Designing a minibinder against a DUF6843 protein

The target was a DUF6843 domain-containing protein from Bacillales, possibly a single domain of it.

Target sequence: MGEELKKRFLTLSFTLFTLLGCASEETNDIYLIPEGYEGYIYAFYNVKGAPEVEKEGDYEVHNINNQGYFVTSTPDMDYGTVTDKYYYVDENGNRTKINKECVRVGGISGFEDDTDPTNKINIVSTYAEVIKKGCSQSFMSSGEGIHKDNSDAILGEVIEKYYKSKVRKLNQTSEM

Starting binder: MDERDKLVFMFEVVIDGDFLNVKVFQDEEGDYFANIRIRINESGEEIEIDEEITEEEYEEIKEIAYRYLELGYPVRIREW

Co-folded model of the target and the binder:
């Protein structure tokens, strides 16, 4: 079964082999991380009511908050060869580039909830892990993280803020 | 697969709603291993495959990833 699926996938890929494109695409994302932060960072896309991602030239700017995440209404992340850049930002707004050996880049994730047709949720996300001590090729290329992954709790907070806040306001008003 | 294995290549692509993630690891002896994860949109089924691969198969994986990029698929590629 796994062998059959692998063969199908590889065969399908080879049939697309006949054309050469000249364009090279790069993700070109900037992550601004609060000075002193260590752990996972998350970017959540397609979040209703959040601002669109801001740009600096060709780069999309992701302002990570003190809880380790960024939220945008922009429908999807950038694709291509990963060329993302990571900076610490101090209290004065000064940026310090984070060495790539201090960053372990993660993959793509998603969350869908269609149970309420008036409040559908379809969030696309990506993540990375950032450290200050122990930066190395071993960390950068590791298959495992060293921090606790709080993605479920953080996603829950994002959903609570962006998809349920109006319901809570109505409930609070009715008490008055 | 040993936790000391190093991730040397990865790509992720979406094809007609199906999600493919391919990770290539190299152990201390220089041998290559692939972790292939597939999520089939129609059924929601997830399949994970771990296999030792040859160097030639690793080169094929890289060629496939860059071919998807050249063809305009929503792909992310990383090399270490």
């Amino acid at each position: 079964m796994g062998e059959e699926l692998k063969k199908r996938f590889l065969t399908l890929s080879f049939t697309l082999f006949t054309l050469l494109g000249c364009a090279s695409e790069e993700t070109n994302d900037i992550y601004l991380i609060p000075e002193g932060y260590e752990g996972y960072i998350y970017a959540f896309y397609n979040v209703k009511g959040a601002p669109e991602v801001e740009k600096e030239g060709d780069y999309e700017v992701h302002n990570i908050n003190n809880q380790g995440y960024f939220v945008t209404s922009t429908p999807d992340m950038d694709y291509g060869t990963v060329t993302d850049k990571y900076y610490y930002v101090d209290e004065n707004g000064n940026r310090t580039k984070i060495n790539k050996e201090c960053v372990r880049v993660g993959g793509i994730s998603g969350f869908e909830d269609d149970t309420d047709p008036t409040n559908k949720i379809n969030i696309v996300s990506t993540y990375a892990e950032v450290i200050k001590k122990g930066c190395s090729q071993s960390f950068m290329s590791s298959g495992e993280g060293i921090h606790k992954d709080n993605s479920d709790a953080i996603l829950g907070e994002v959903i609570e803020k962006y998809y349920k806040s109006k319901v809570r306001k109505l409930n609070q008003t009715s008490e008055m | 697969m040993d936790e000391r294995d190093k991730l040397v290549f990865m790509f992720e692509v979406v094809i007609d709603g199906d999600f493919l993630n391919v990770k290539v690891f190299q152990d201390e002896e220089g041998d290559y291993f692939a972790n292939i994860r597939i999520r089939i949109n129609e059924s929601g089924e997830e399949i994970e495959i771990d296999e030792e691969i040859t160097e030639e198969e690793y080169e094929e994986i890289k060629e496939i990833a860059y071919r998807y990029l050249e063809l305009g698929y929503p792909v992310r590629i990383r090399e270490w």

All structures and binding outcomes here were computer predictions, not measurements.

For K6->H/E70->D/I77->M, the predicted binding verdict was neutral against the template, the best design so far. Binder M77 kept the backbone hydrogen bonds to target G80 and V82 and added contact with T81. H6 met target S138, while D70 lost a faint contact. Strand pairing uses the main chain, which may explain why methionine was tolerated. The template stayed.

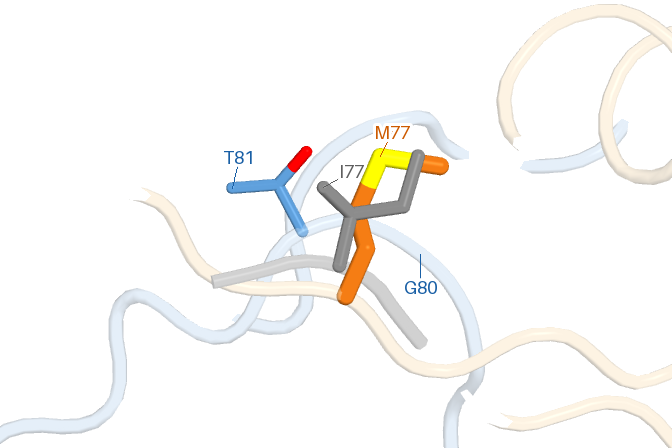
I77->M beside target G80 and T81, with the old side chain gray, the new one orange and target residues blue. The close-ups each come from a single predicted structure, whose polar contacts are dashed; some don't hold up in repeat predictions, and the text doesn't count them.

Versus the template, F25->Y/R76->H/I77->M was predicted to bind worse. No reliable placement emerged. Binder R76 had touched target M77, Y79, V82 and I108, hydrogen-bonded to the D78 backbone and formed a salt bridge with D84. Shorter, mostly uncharged histidine probably could not replace it, though Y25 may also have disturbed the contact with target G143.

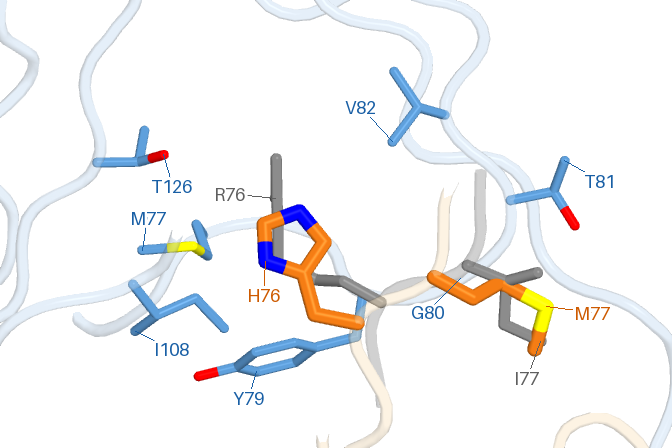
R76->H/I77->M with target M77, Y79, G80, T81, V82, I108 and T126.

L20->F/Y68->W/R76->A was computed to reduce affinity. The pose was again uncertain. Alanine removed the reach and charge of binder R76, while the other mutations added bulk near target F9 and S13. Any of them could have been responsible.

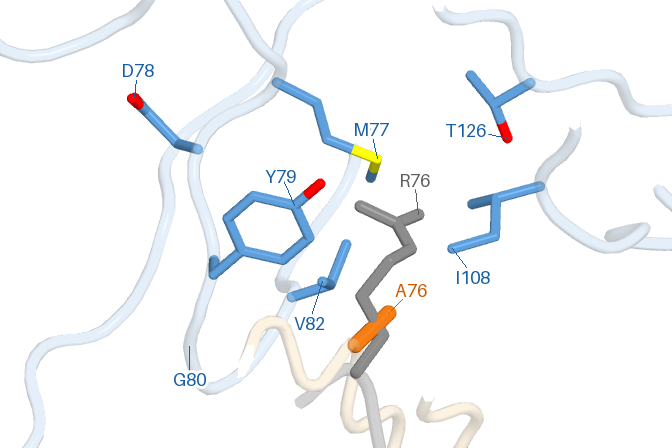
R76->A with target M77, D78, Y79, G80, V82, I108 and T126.

For Y66->W/Y68->I/P74->S, the modelled verdict was unfavorable. In the template, binder Y68 lay against target S13, P74 rested on Y79, and Y66 grazed T81. Serine may have given up a useful contact between the proline and tyrosine rings, but the design had no dependable pose to check.

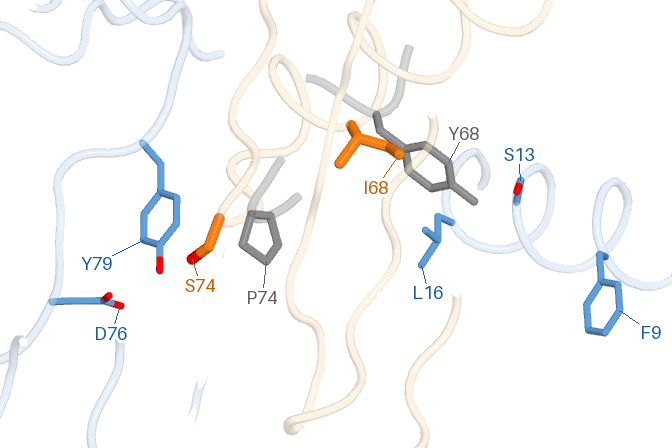
P74->S/Y68->I with target F9, S13, L16, D76 and Y79.

E12->L/E60->S/R78->A was expected to bind less well than the template. The model could not place it with confidence. Leucine lacked a side chain able to replace binder E12's hydrogen bond to the target I108 backbone, and alanine offered less surface than R78 to target V82 and V105. Binder E60 had made no lasting contact.

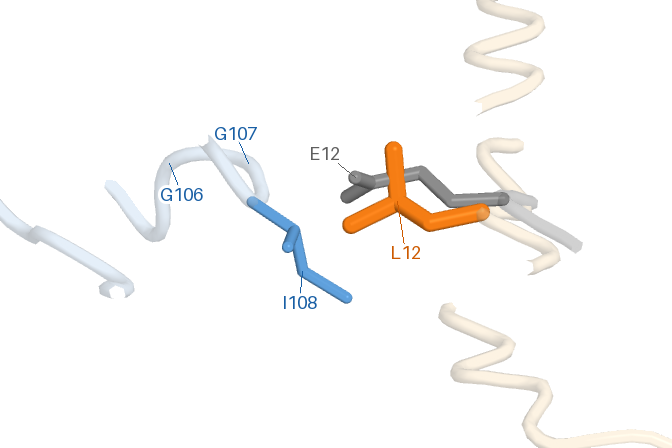
E12->L with target G106, G107 and I108.

E51->W/E70->S/L71->W was predicted to lower affinity. Binder L71 had leaned on target L16, E70 had brushed L19 and G21, and E51 had no regular partner. Tryptophan may have been too bulky at position 71, but the unresolved pose left the cause open. The starting binder remained the template.

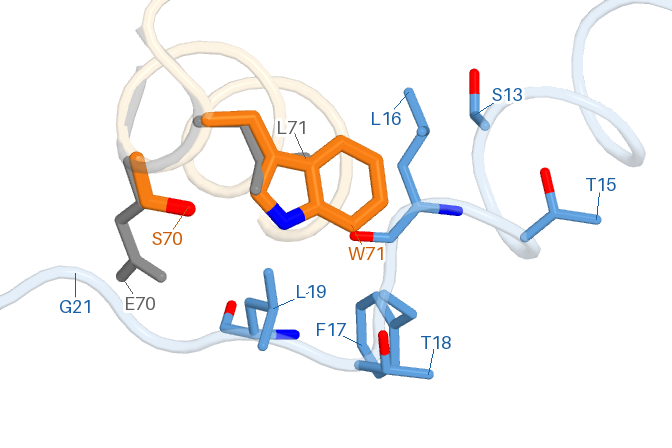
L71->W/E70->S, laid onto the template's pose, near target L16, L19 and G21.

For R78->Y, the predicted verdict was strongly favorable. Like arginine, binder Y78 touched target V82 and V105, but an uncharged aromatic ring probably suited those valines better. The pose also shifted: binder L7 gained target M140, V14 gained I108, and F19 gained G107. Hydrogen bonds from binder L7 and E12 were lost, as was a potentially repulsive approach of binder E3 to target E144. This design became the template.

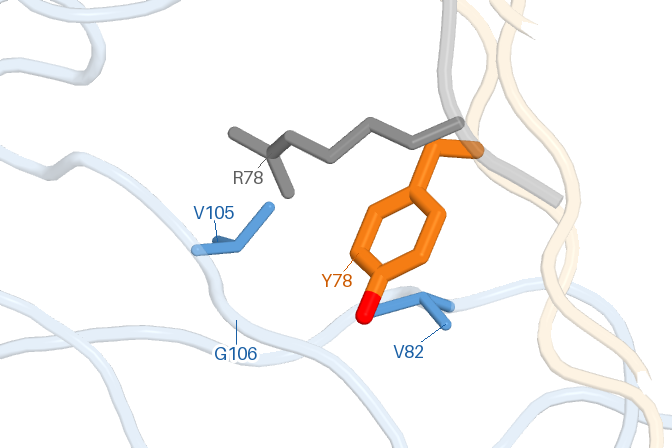
R78->Y with target V82, V105 and G106.

Versus this template, E63->L/W80->V was computed to bind far worse. Binder W80 had lain against target K100 and M140, whereas the small valine only skimmed M140 and S141. Binder L7 lost M140 too. Position 63 made no stable contact either way, so losing the broad indole ring was the likelier cause.

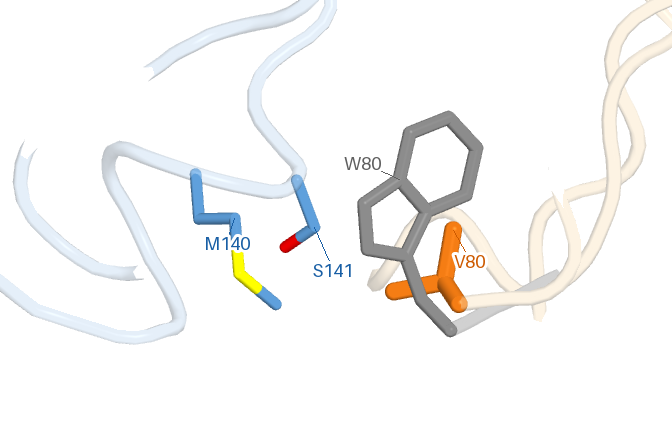
W80->V beside target M140 and S141, with the old binder laid onto the new pose.

L7->E/I64->F/R67->K was predicted to reduce affinity sharply. Binder E7 kept target S141 but lost M140, plausibly because a carboxylate is a poor partner for methionine. Binder V14 and F19 also lost their hold on target I108 and G107. New contacts from binder F64 to target F9 and from K67 to L16 did not compensate.

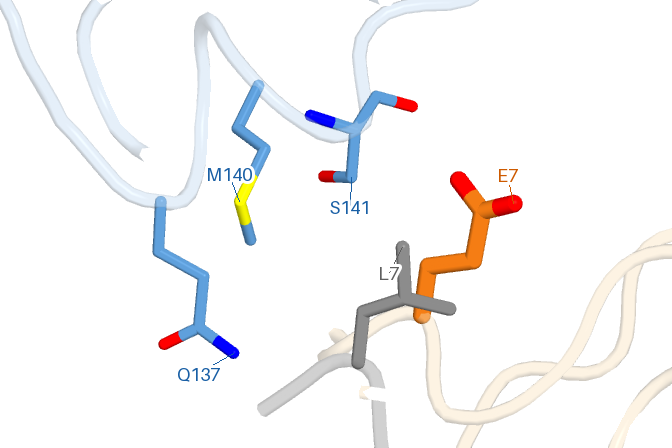
L7->E with target Q137, M140 and S141.

For I47->T/I49->F/R76->K, the modelled verdict was favorable. Binder K76 lay along target M77 and V82, giving up arginine's contact with I108 and its bonds to D78 and D84, so that salt bridge was evidently dispensable here. Binder L20 gained target F9, while positions 47 and 49 had no persistent contact before or after. The contacts did not clearly explain the gain, and all three mutations entered the template.

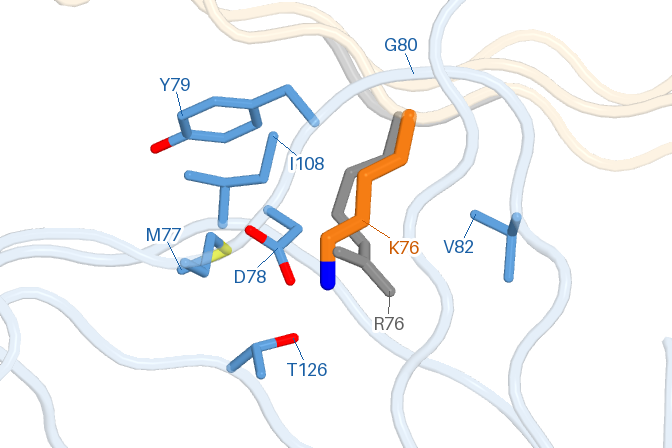
R76->K with target M77, D78, Y79, G80, V82, I108 and T126.

N41->K was expected to bind about as well as the template. Neither side chain at this binder loop position engaged the target consistently, so the added charge apparently had little to act on. The template was unchanged.

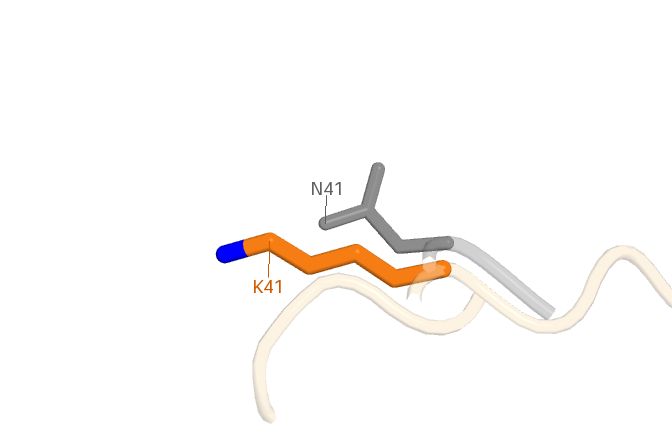
N41->K, with no target residue close enough to be drawn.

F19->Y/V75->I was predicted to be affinity-neutral. Binder Y19 traded contact with target G107 for glancing contacts with I108, S109 and G110. Binder I75 preserved the backbone hydrogen bond to target G80, as might be expected of another beta-branched residue in a strand. The design was not carried forward.

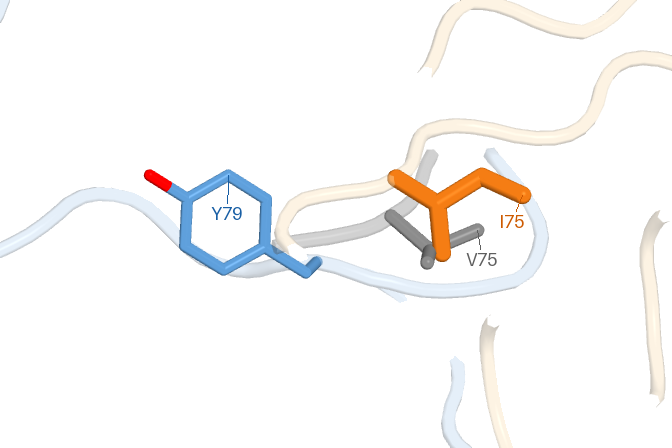
V75->I beside target Y79.

For E45->P/K76->Q/Y78->Q, the computed verdict was strongly unfavorable. Binder Q76 still reached target M77 and V82, and Q78 kept V82 and V105 while adding a hydrogen bond to the V105 backbone. A polar amide was probably a poor substitute for the ring against those valines. However, position 76 also lost its charge, and proline may have distorted the binder strand at position 45.

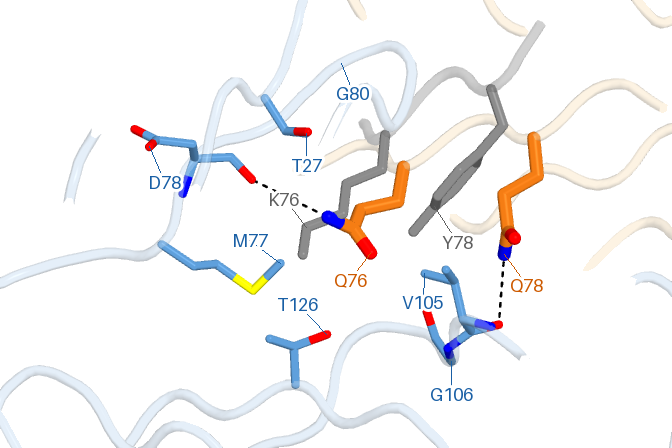
K76->Q/Y78->Q with target residues including M77, D78, G80, V105 and G106.

Versus the template, F19->Y/N41->K was predicted to bind better. This time binder Y19 stayed against target G107, where the lack of a side chain lets a ring approach the backbone. Binder K41 came just within reach of target E112, suggesting weak charge attraction. Each mutation had appeared in a neutral design, so the gain may have needed both. This design became the template.

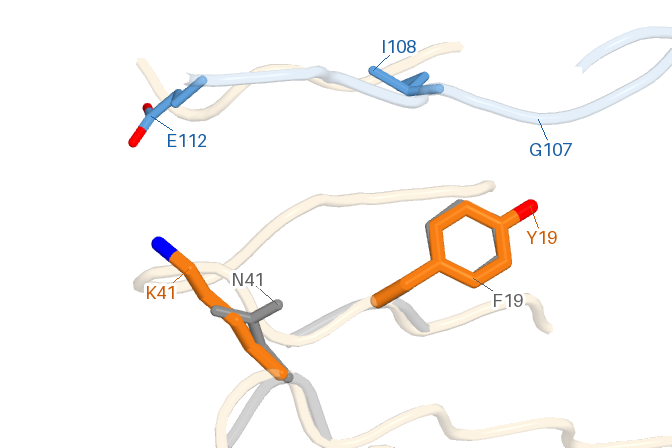
F19->Y/N41->K with target G107, I108 and E112.

L7->N/R67->M/K76->N was computed to weaken binding greatly. Binder N7 lost contact with target M140 and a backbone hydrogen bond to Q137. The shorter N76 lost target M77, though it hydrogen-bonded to the G80 backbone. Binder M67 kept target L16, but Y68 lost it. As with glutamate, a polar residue at position 7 seemed ill suited to the target methionine, although neither was tested alone.

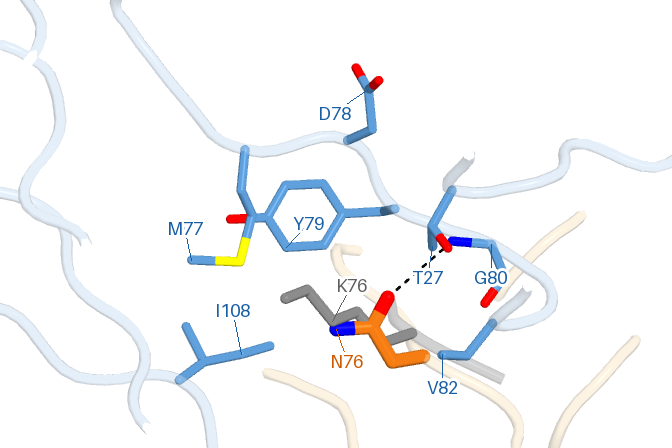
K76->N with target residues including M77, D78, G80 and V82.

For V14->I, the predicted verdict was neutral. Both binder side chains rested against target I108, and the extra carbon apparently added little to an existing hydrophobic contact. The template kept valine.

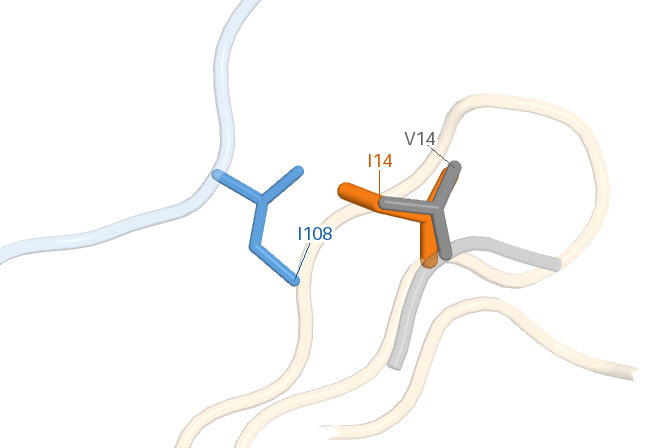
V14->I beside target I108.

The best design overall carried F19->Y/N41->K/I47->T/I49->F/R76->K/R78->Y. It had a confidently modelled interface and was predicted to bind far better than the starting binder.

Final binder: MDERDKLVFMFEVVIDGDYLNVKVFQDEEGDYFANIRIRIKESGEETEFDEEITEEEYEEIKEIAYRYLELGYPVKIYEW

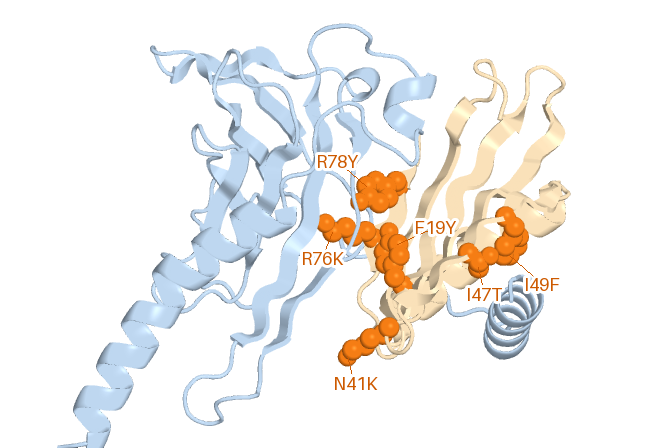
The final complex, with the target pale blue, the binder pale orange and side chains that differ from the start as orange spheres.

The predictions favored a binder strand paired with target G80 and V82 through the backbone of positions 75 and 77, where modest hydrophobic substitutions were tolerated. Beside these, they favored tyrosine at binder position 78 against target V82 and V105, the only gain traced to a single mutation, and a long, positive side chain at 76. They also favored keeping binder L7 and W80 against target M140, a branched hydrophobic residue at 14 against I108, and Y19 over G107 together with K41.

The final model also covered the target's N-terminal helical region. Binder I38, I40 and T47 met L5, F49 met K6, L20, V22 and I36 met F9, and R67 and Y68 met L16, although none of these contacts was tested in isolation.

The predictions argued against polar residues at binder position 7, a small residue at 80, alanine or glutamine at 78, and shorter or uncharged residues at 76, all on evidence from combined mutations. New hydrogen bonds did not rescue designs that gave up nonpolar surface at these sites.